An arginine stands out from a largely helical face of the target, a ParA family protein from Pseudomonadota, next to a patch of alanine, valine and leucine. A 94-residue minibinder lays its β-strands across this face. All structures and binding effects here are computed estimates, and only experiment could confirm them.

Target: MAYIVTITNQKGGCGKTTVAMGLAGTLGLRGHKVLVVDADVQATASRWAFAAEEGKPFPATVTGLAAAGSKLHQQVRKYVGDYDYIVIDTPPAVESSAPQSALLISDLAMMPVIPSPPDLWAAQGILRLIQAAQVVNDQLEALLLPNMVPRTVLGREALEALDAFELPVFETGLGQRTAYREASISGVAIQALGRRASQATMELDALSDEVERRAA

Starting binder: MYLFSDGNVVWASFPDPSGEVQYIVVKVDDEDDVEEIMEIIEEEYEEYEEAIEDSEDEMEVFRRMFRKIYRKLKRLLKKSRNAVLYVSGLPSLQ

Co-folded model of the target and the binder:
Amino acid sequence: MAYIVTITNQKGGCGKTTVAMGLAGTLGLRGHKVLVVDADVQATASRWAFAAEEGKPFPATVTGLAAAGSKLHQQVRKYVGDYDYIVIDTPPAVESSAPQSALLISDLAMMPVIPSPPDLWAAQGILRLIQAAQVVNDQLEALLLPNMVPRTVLGREALEALDAFELPVFETGLGQRTAYREASISGVAIQALGRRASQATMELDALSDEVERRAA
Amino acid sequence: MYLFSDGNVVWASFPDPSGEVQYIVVKVDDEDDVEEIMEIIEEEYEEYEEAIEDSEDEMEVFRRMFRKIYRKLKRLLKKSRNAVLYVSGLPSLQ
């Protein structure tokens, strides 16, 4: 049965698709059978995979389920016997019922946040969403993922502020890196960019280690 | 408003006038109650939509709808031994 990871947040602009494809690509290269469920009408995850060169497919399968809405969990259940991991890229919860549906069947909610004051203020909406989901899915673990982390002293203070929320935080954070955009244009996993993406590769490997330990 | 069910679970998500999303989630003992719960929520939301069009205090109209739904669901579930009712910003019932 697949380990189900849902990438979600209340509002857009937090890097959900980058996280979803970075994680799925890394797990796929590790030999896991991985499905990405693209539940966003913008189809960004699908376009990333479609950019892949013929003969060099993205190392995870991508399927579009944006039309499923509140029935997303029913459609995803059809795949759980066929994959080791299912990574669900959802639209923002303010725009769709797909995140709520995905969380009914998820093992892990991964919630990218940019550690800046406007995005930290949105964390209360994230807490409400997770509290609601955990009432009916008691196996659900939910963690904040610091994303686009600046390396300044101010960035460190913002990361420490995340500890004040009642949700746990991944040990790994993802930096702001051009490698992620380059990979999306080329339709590849981050690791395919070689040494110029070494920092992105290191942080995705660490994140994937955290996910694999939870799936074990 | 997004309203759906899965087995014995009902999930309602309500964008409020401030731009936040509020949630009502119910888990019932008896799946036969699911349809009644969904009807209660739908009827109160329709009343809310009519009331908010003429309102000067949209958040108060929203809160009134939320409290009405809470009271009706609490009454419906009073006889249930293991039902769970979660409402954003209100004490949970178990």
């Amino acid at each position: 049965m697949a380990y189900i990871v849902t990438i979600t947040n209340q509002k857009g602009g937090c890097g959900k698709t980058t996280v979803a494809m970075g994680l799925a690509g890394t797990l796929g290269l590790r030999g896991h059978k991985v499905l990405v469920v693209d539940a966003d009408v913008q189809a960004t995850a699908s376009r990333w995979a479609f950019a892949a060169e013929e003969g060099k497919p993205f190392p995870a399968t991508v399927t579009g389920l944006a039309a499923a809405g509140s029935k997303l969990h029913q459609q995803v259940r059809k795949y759980v016997g066929d994959y080791d991991y299912i990574v669900i890229d959802t639209p923002p919860a303010v725009e769709s019922s797909a995140p709520q549906s995905a969380l009914l069947i998820s093992d892990l909610a991964m919630m990218p946040v940019i550690p800046s004051p406007p995005d930290l203020w949105a964390a209360q909406g994230i807490l409400r969403l997770i509290q609601a989901a955990q009432v009916v899915n008691d196996q659900l673990e939910a963690l904040l993922l610091p994303n686009m982390v600046p390396r300044t002293v101010l960035g460190r203070e913002a990361l420490e502020a995340l500890d004040a929320f009642e949700l746990p935080v991944f040990e790994t954070g993802l930096g702001q890196r051009t490698a992620y955009r380059e990979a999306s244009i080329s339709g590849v996993a981050i690791q395919a960019l070689g040494r110029r993406a070494s920092q992105a590769t290191m942080e995705l490997d660490a994140l994937s280690d955290e996910v694999e330990r939870r799936a074990a | 408003m997004y309203l759906f069910s899965d087995g014995n679970v009902v999930w309602a998500s309500f964008p409020d006038p401030s731009g936040e999303v509020q949630y009502i989630v119910v888990k019932v003992d008896d799946e036969d109650d699911v349809e009644e719960i969904m009807e209660i929520i739908e009827e109160e939301y329709e009343e809310y939509e009519e009331a908010i069009e003429d309102s000067e205090d949209e958040m108060e109209v929203f809160r009134r709808m939320f409290r009405k739904i809470y009271r009706k669901l609490k009454r419906l579930l009073k006889k249930s031994r293991n039902a769970v009712l979660y409402v954003s910003g209100l004490p949970s019932l178990q």

The arginine is the target's R128, which pairs with binder E20. Nearby, binder W11, Y23, V25 and Y86 cover the surface around target A132, while the first strand reaches target H73 and R77. Each variant mutates the best binder so far, the incumbent, and is compared with it.

## Variant 1

F4L/V84R gives a binder predicted to hold the target more tightly than the starting design. On strand 1, leucine keeps the phenylalanine's contacts with target S70, Q100 and S101 but leaves H73 and L104. On strand 4, valine only packed against target V135, whereas arginine also hydrogen-bonds to its backbone and forms a salt bridge with D138. These polar links plausibly explain the gain, though neither mutation is tested alone. Both are carried forward.

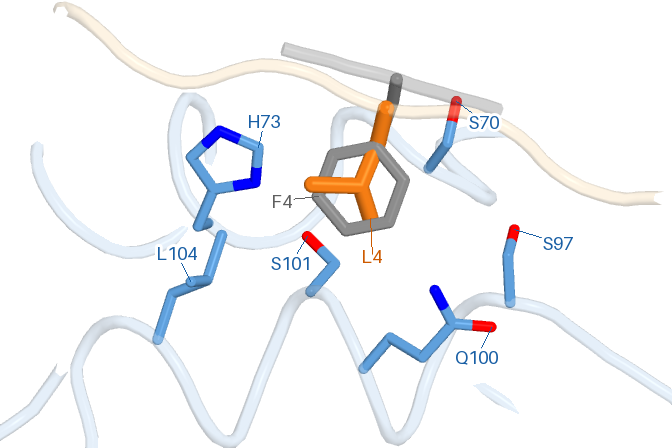
F4L near target S70, H73, Q100 and L104, with the old side chain gray, the new one orange and target residues blue. Here and below, any dashes link polar atoms that lie close in one sampled model; the text goes by what most predictions agree on, which may be fewer bonds.

## Variant 2

For V21Q/Q22H/Y23F, the prediction is sharply weaker binding. On strand 3, histidine only grazes target R128, which Q22 packed against and hydrogen-bonded. Positions 21 and 23 keep their partners, while binder V25 slips off target V135. The lost hydrogen bond may contribute, but seems a small change for so large a fall. The incumbent stays.

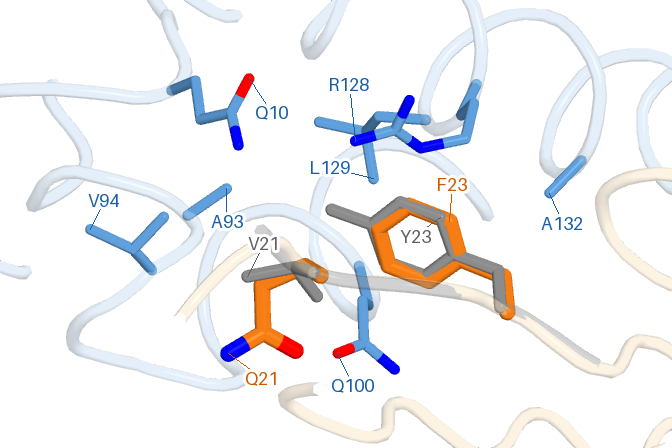
Y23F and V21Q with target V94, Q100, R128, L129 and A132.

## Variant 3

According to the structural model, D6N/A12L decreases binding. Binder D6 hydrogen-bonded to target H73 and formed a salt bridge with R77; neutral asparagine holds neither. At position 12, leucine loses alanine's marginal contact with target Q100. The missing charge is the likelier cause, and both mutations are dropped.

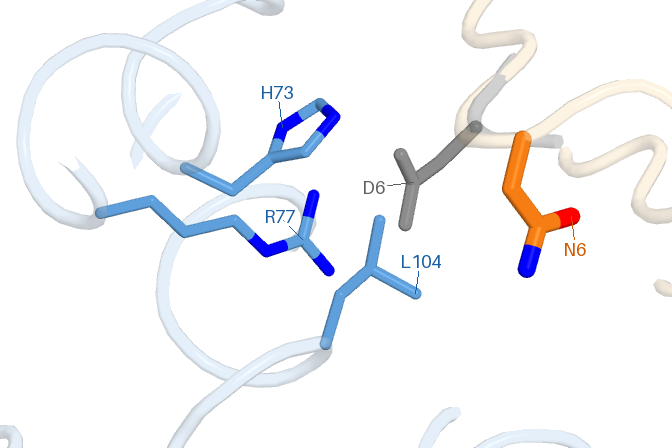
D6N with target H73, R77 and L104.

## Variant 4

With Y2F/W11M/V25A, the resulting binder is predicted to be tighter than the incumbent. Phenylalanine stays on target S96 and S97 without tyrosine's hydrogen bond to the E95 backbone. On strand 2, methionine keeps target Q100, L104 and A132, gives up tryptophan's contacts with L103, L129 and A133, and reaches V136. Alanine at 25 retains target A132 and V136 but not V135.

The contacts alone do not explain the gain; perhaps smaller side chains let the sheet settle more comfortably against the helices. All three mutations enter the incumbent.

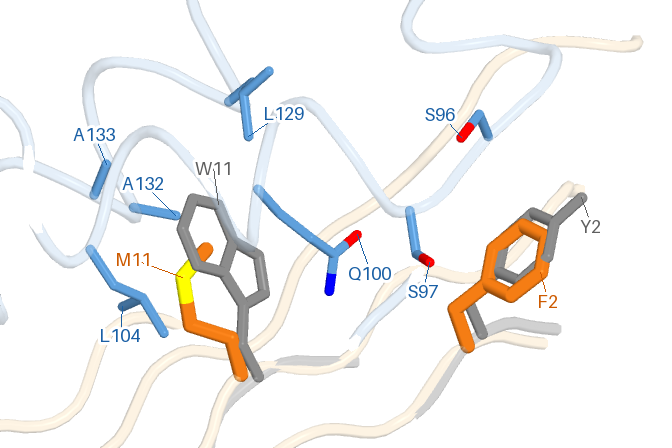
W11M and Y2F with target S96, S97, Q100, L104 and A132.

## Variant 5

The computed call for V21Q/S92R is essentially unchanged binding. Like valine, glutamine at 21 packs against target V94 and bonds to R128 through the backbone, an interaction that needs no particular side chain. The loop arginine at 92 newly reaches target V135, without evident benefit. The incumbent is retained.

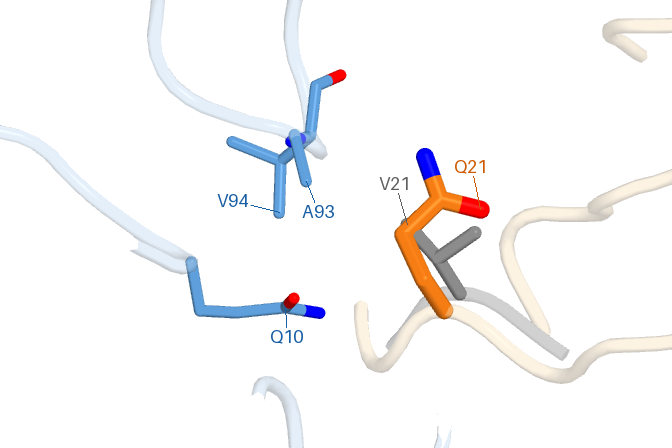
V21Q with target Q10, A93 and V94.

## Variant 6

In the model, A25D/Y86H greatly decreases binding, and the binder can no longer be placed reliably on the target. Binder A25 lay against target A132 and V136, while Y86 hydrogen-bonded to Q131 and covered A132 and V135. Burying a carboxylate on that nonpolar patch would be costly, and histidine may fall short of tyrosine's reach. Without a trustworthy pose, both explanations are tentative. Neither mutation is kept.

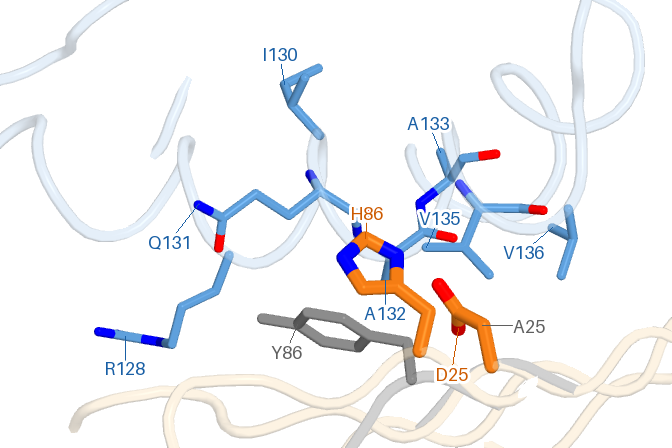
Y86H and A25D, laid onto the earlier design's pose, with target Q131, A132, V135 and V136.

## Variant 7

V9P/E20D yields a looser predicted binder than the incumbent. Proline still contacts target V136, but lacks the backbone NH that strands use for pairing. Aspartate, a methylene shorter than glutamate, loses the salt bridge with target R128. Binder S5 and A25 also lose their holds on target H73 and V136, respectively. Shorter reach or a disturbed sheet could be responsible, and the variant is set aside.

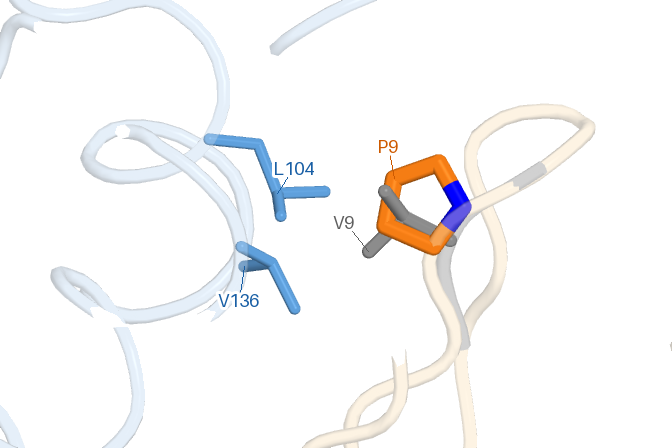
V9P with target L104 and V136.

## Variant 8

For Y23Q/R84K, predicted binding is down. Glutamine meets the same target residues as tyrosine, R128, L129 and A132, but offers no aromatic face. Lysine preserves the salt bridge with target D138 yet loses the hydrogen bond to the V135 backbone; arginine's branched guanidinium seems better able to serve both. The incumbent stands.

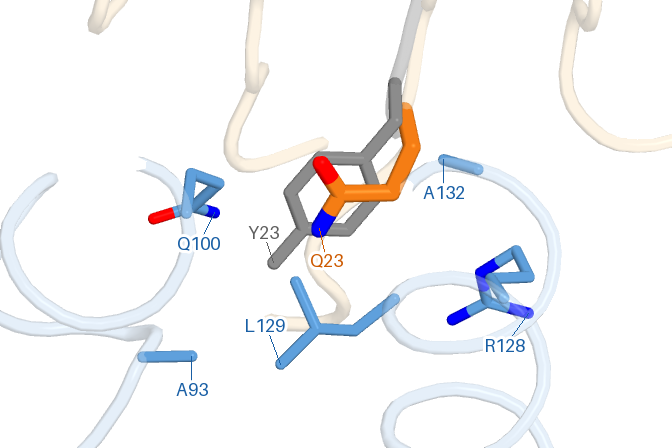
Y23Q with target R128, L129 and A132.

## Variant 9

According to the model, V21Q/Q22H/Y23F, now made on the current incumbent, decreases binding. Histidine loses Q22's contact with target R128, while phenylalanine keeps tyrosine's partners and adds Q100. Because V21Q was tolerated in variant 5, suspicion falls on positions 22 and 23. Nothing is carried forward.

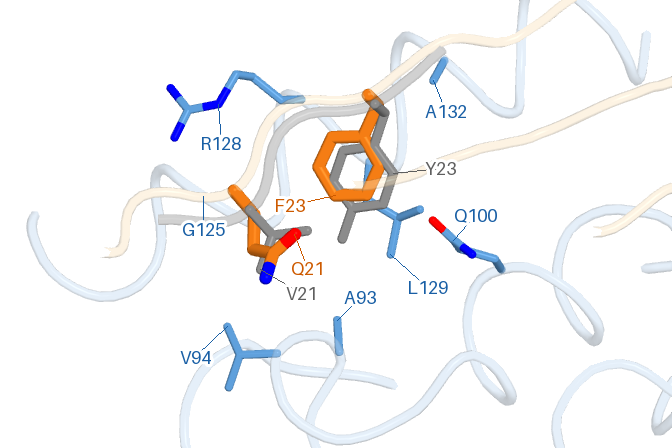
Y23F and V21Q with target V94, Q100, R128 and L129.

## Variant 10

R84Y/S88A produces a binder expected to be looser than the incumbent. Tyrosine only brushes target V135, forfeiting arginine's backbone hydrogen bond and its salt bridge with D138. The loop serine at 88 had scarcely met target R128, so position 84 is the more probable source of the loss. The incumbent remains.

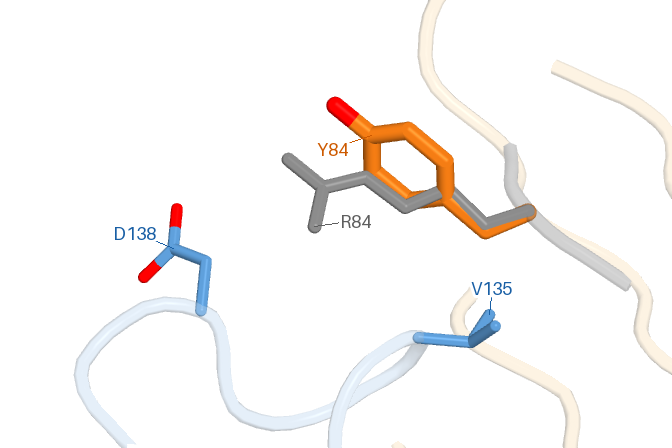
R84Y with target V135 and D138.

## Variant 11

The prediction for Q22H/Y23F/D30S is weaker binding. Histidine again makes little contact with target R128, phenylalanine again adds Q100, and loop position 30 has no steady target partner before or after. The Q22H/Y23F pair thus accompanies a loss even without V21Q, though its members remain unseparated. The variant is discarded.

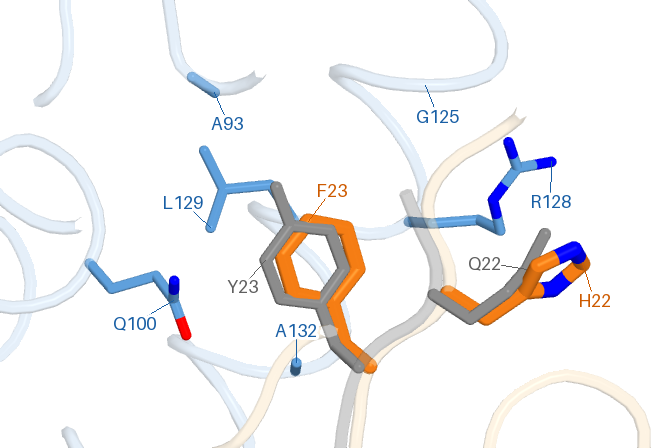
Y23F and Q22H with target Q100, R128, L129 and A132.

## Variant 12

As modelled, S5Q/Y23F/Y86F reduces binding. Position 5 keeps its backbone hydrogen bond to target H73, and both rings keep their packing partners. The visible loss is the hydrogen bond from Y86 to target Q131, which phenylalanine cannot make. Y23F may also contribute, although its contacts offer no reason. The incumbent keeps both tyrosines.

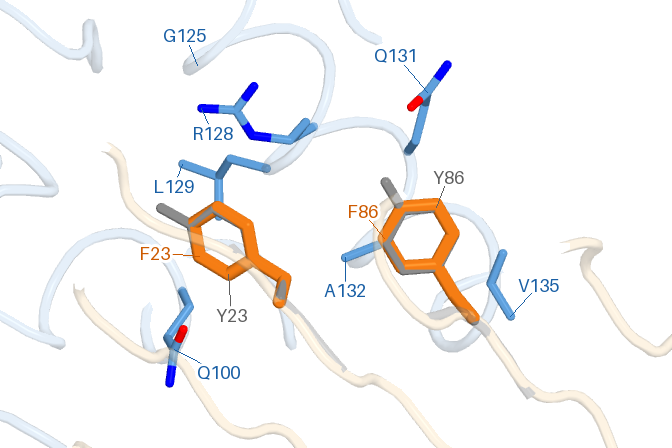
Y23F and Y86F with target R128, Q131, A132 and V135.

## Variant 13

With D6S/K27V, the computed result is a looser binder. Serine still touches target H73 but has no charge to pair with R77, and neighboring binder S5 loses its backbone bond to H73. Valine at 27 adds target V135 to lysine's contact with V136. Together with variant 3, this suggests that position 6 needs its carboxylate. The incumbent is unchanged.

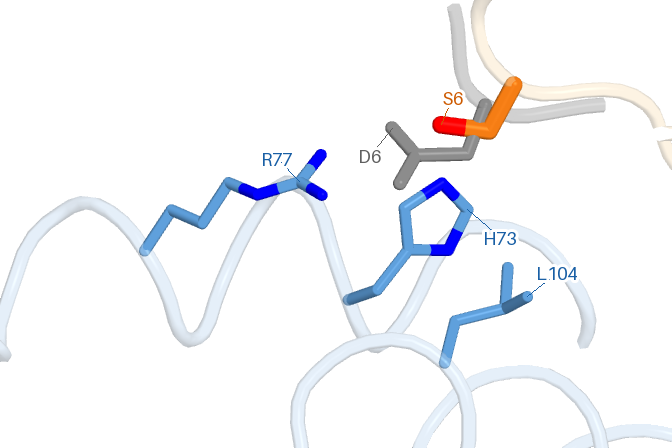
D6S with target H73, R77 and L104.

## Variant 14

For F2Y/A25S/R84Q, binding is predicted to fall. Tyrosine regains its hydrogen bond to the backbone of target E95, and serine bonds to the backbone of A132 while leaving V136. Glutamine at 84 loses both of arginine's polar links, to target V135 and D138. Hydrogen bonds gained elsewhere apparently do not compensate, and none of these mutations is adopted.

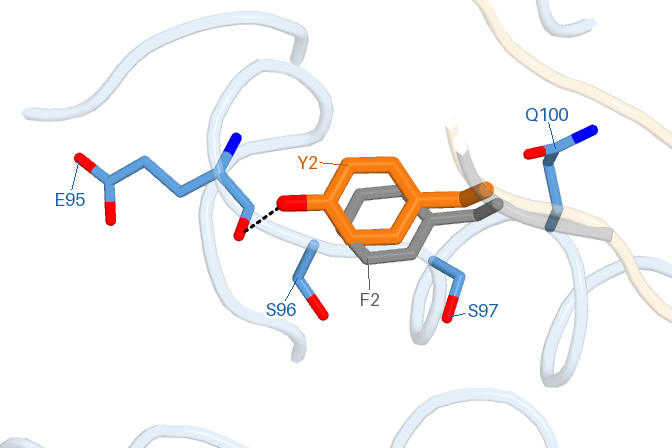
F2Y with target E95, S96 and S97.

## Variant 15

According to the model, F2H/Q22D/K68R leaves binding about the same. Histidine keeps target S97 but not S96, and aspartate replaces glutamine's packing on R128 with a salt bridge. Position 68, on a binder helix, has no steady target contact either way. The changes may offset each other, or each may matter little. The incumbent stays.

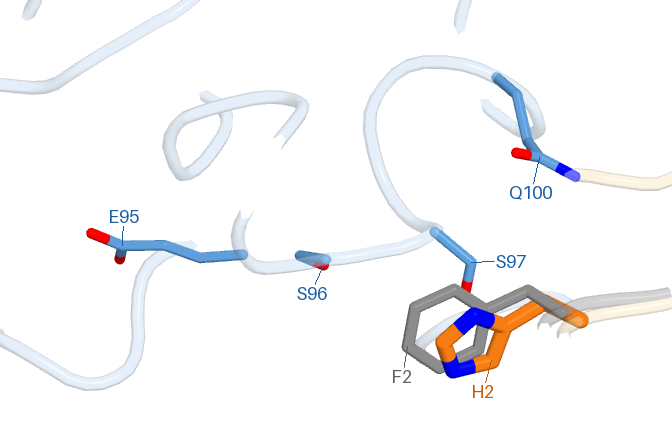
F2H with target E95, S96 and S97.

## Variant 16

F2M/Y23M gives a weaker predicted binder than the incumbent. Each methionine keeps the contacts of the ring it replaces, and M23 adds target Q100. Elsewhere, binder S5, V21 and A25 lose target H73, V94 and V136, respectively, although other contacts appear. Flexible chains may seat the sheet less firmly than rings do. Both mutations are dropped.

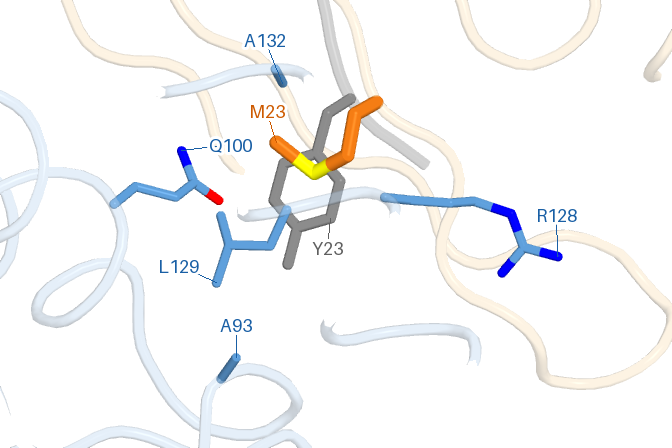
Y23M with target Q100, R128, L129 and A132.

## What the target wants

The best design overall is variant 4, which carries Y2F/F4L/W11M/V25A/V84R. Its interface is confidently modelled, and it is predicted to bind far better than the starting design.

Final binder: MFLLSDGNVVMASFPDPSGEVQYIAVKVDDEDDVEEIMEIIEEEYEEYEEAIEDSEDEMEVFRRMFRKIYRKLKRLLKKSRNARLYVSGLPSLQ

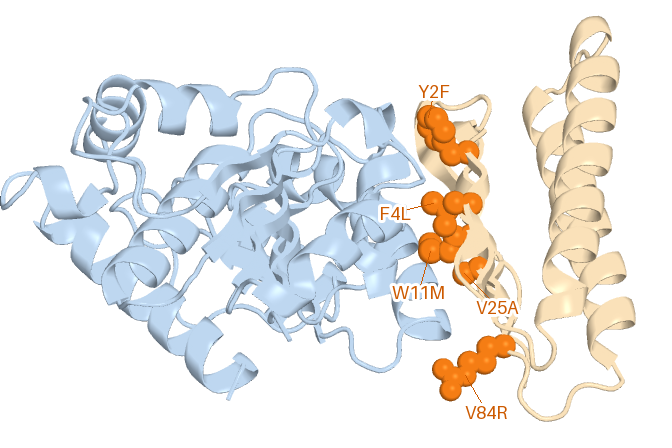
The final complex, with the target pale blue, the binder pale orange and the side chains that differ from the start as orange spheres.

The predictions favor a nonpolar center of modest bulk: binder L4, V9, M11 and A25 across target Q100, L104, A132 and V136. Around it they favor complementary charges with enough reach: binder D6 for target R77, E20 for R128, and R84 for D138 and the V135 backbone. Tyrosine is preferred at binder position 86, where it bonds to target Q131, and at 23, against target R128, L129 and A132, where every replacement accompanied a predicted loss. Binder positions 2 and 21 appear more tolerant, and 22 accepts glutamine or aspartate.

The predictions argue against neutralizing position 6, shortening 20, replacing the arginine at 84 or removing either tyrosine, and against proline at 9, histidine at 22 or aspartate at 25. Because every variant combines mutations, these preferences are inferences, firmest where different substitutions point the same way, as at 6, 23 and 84.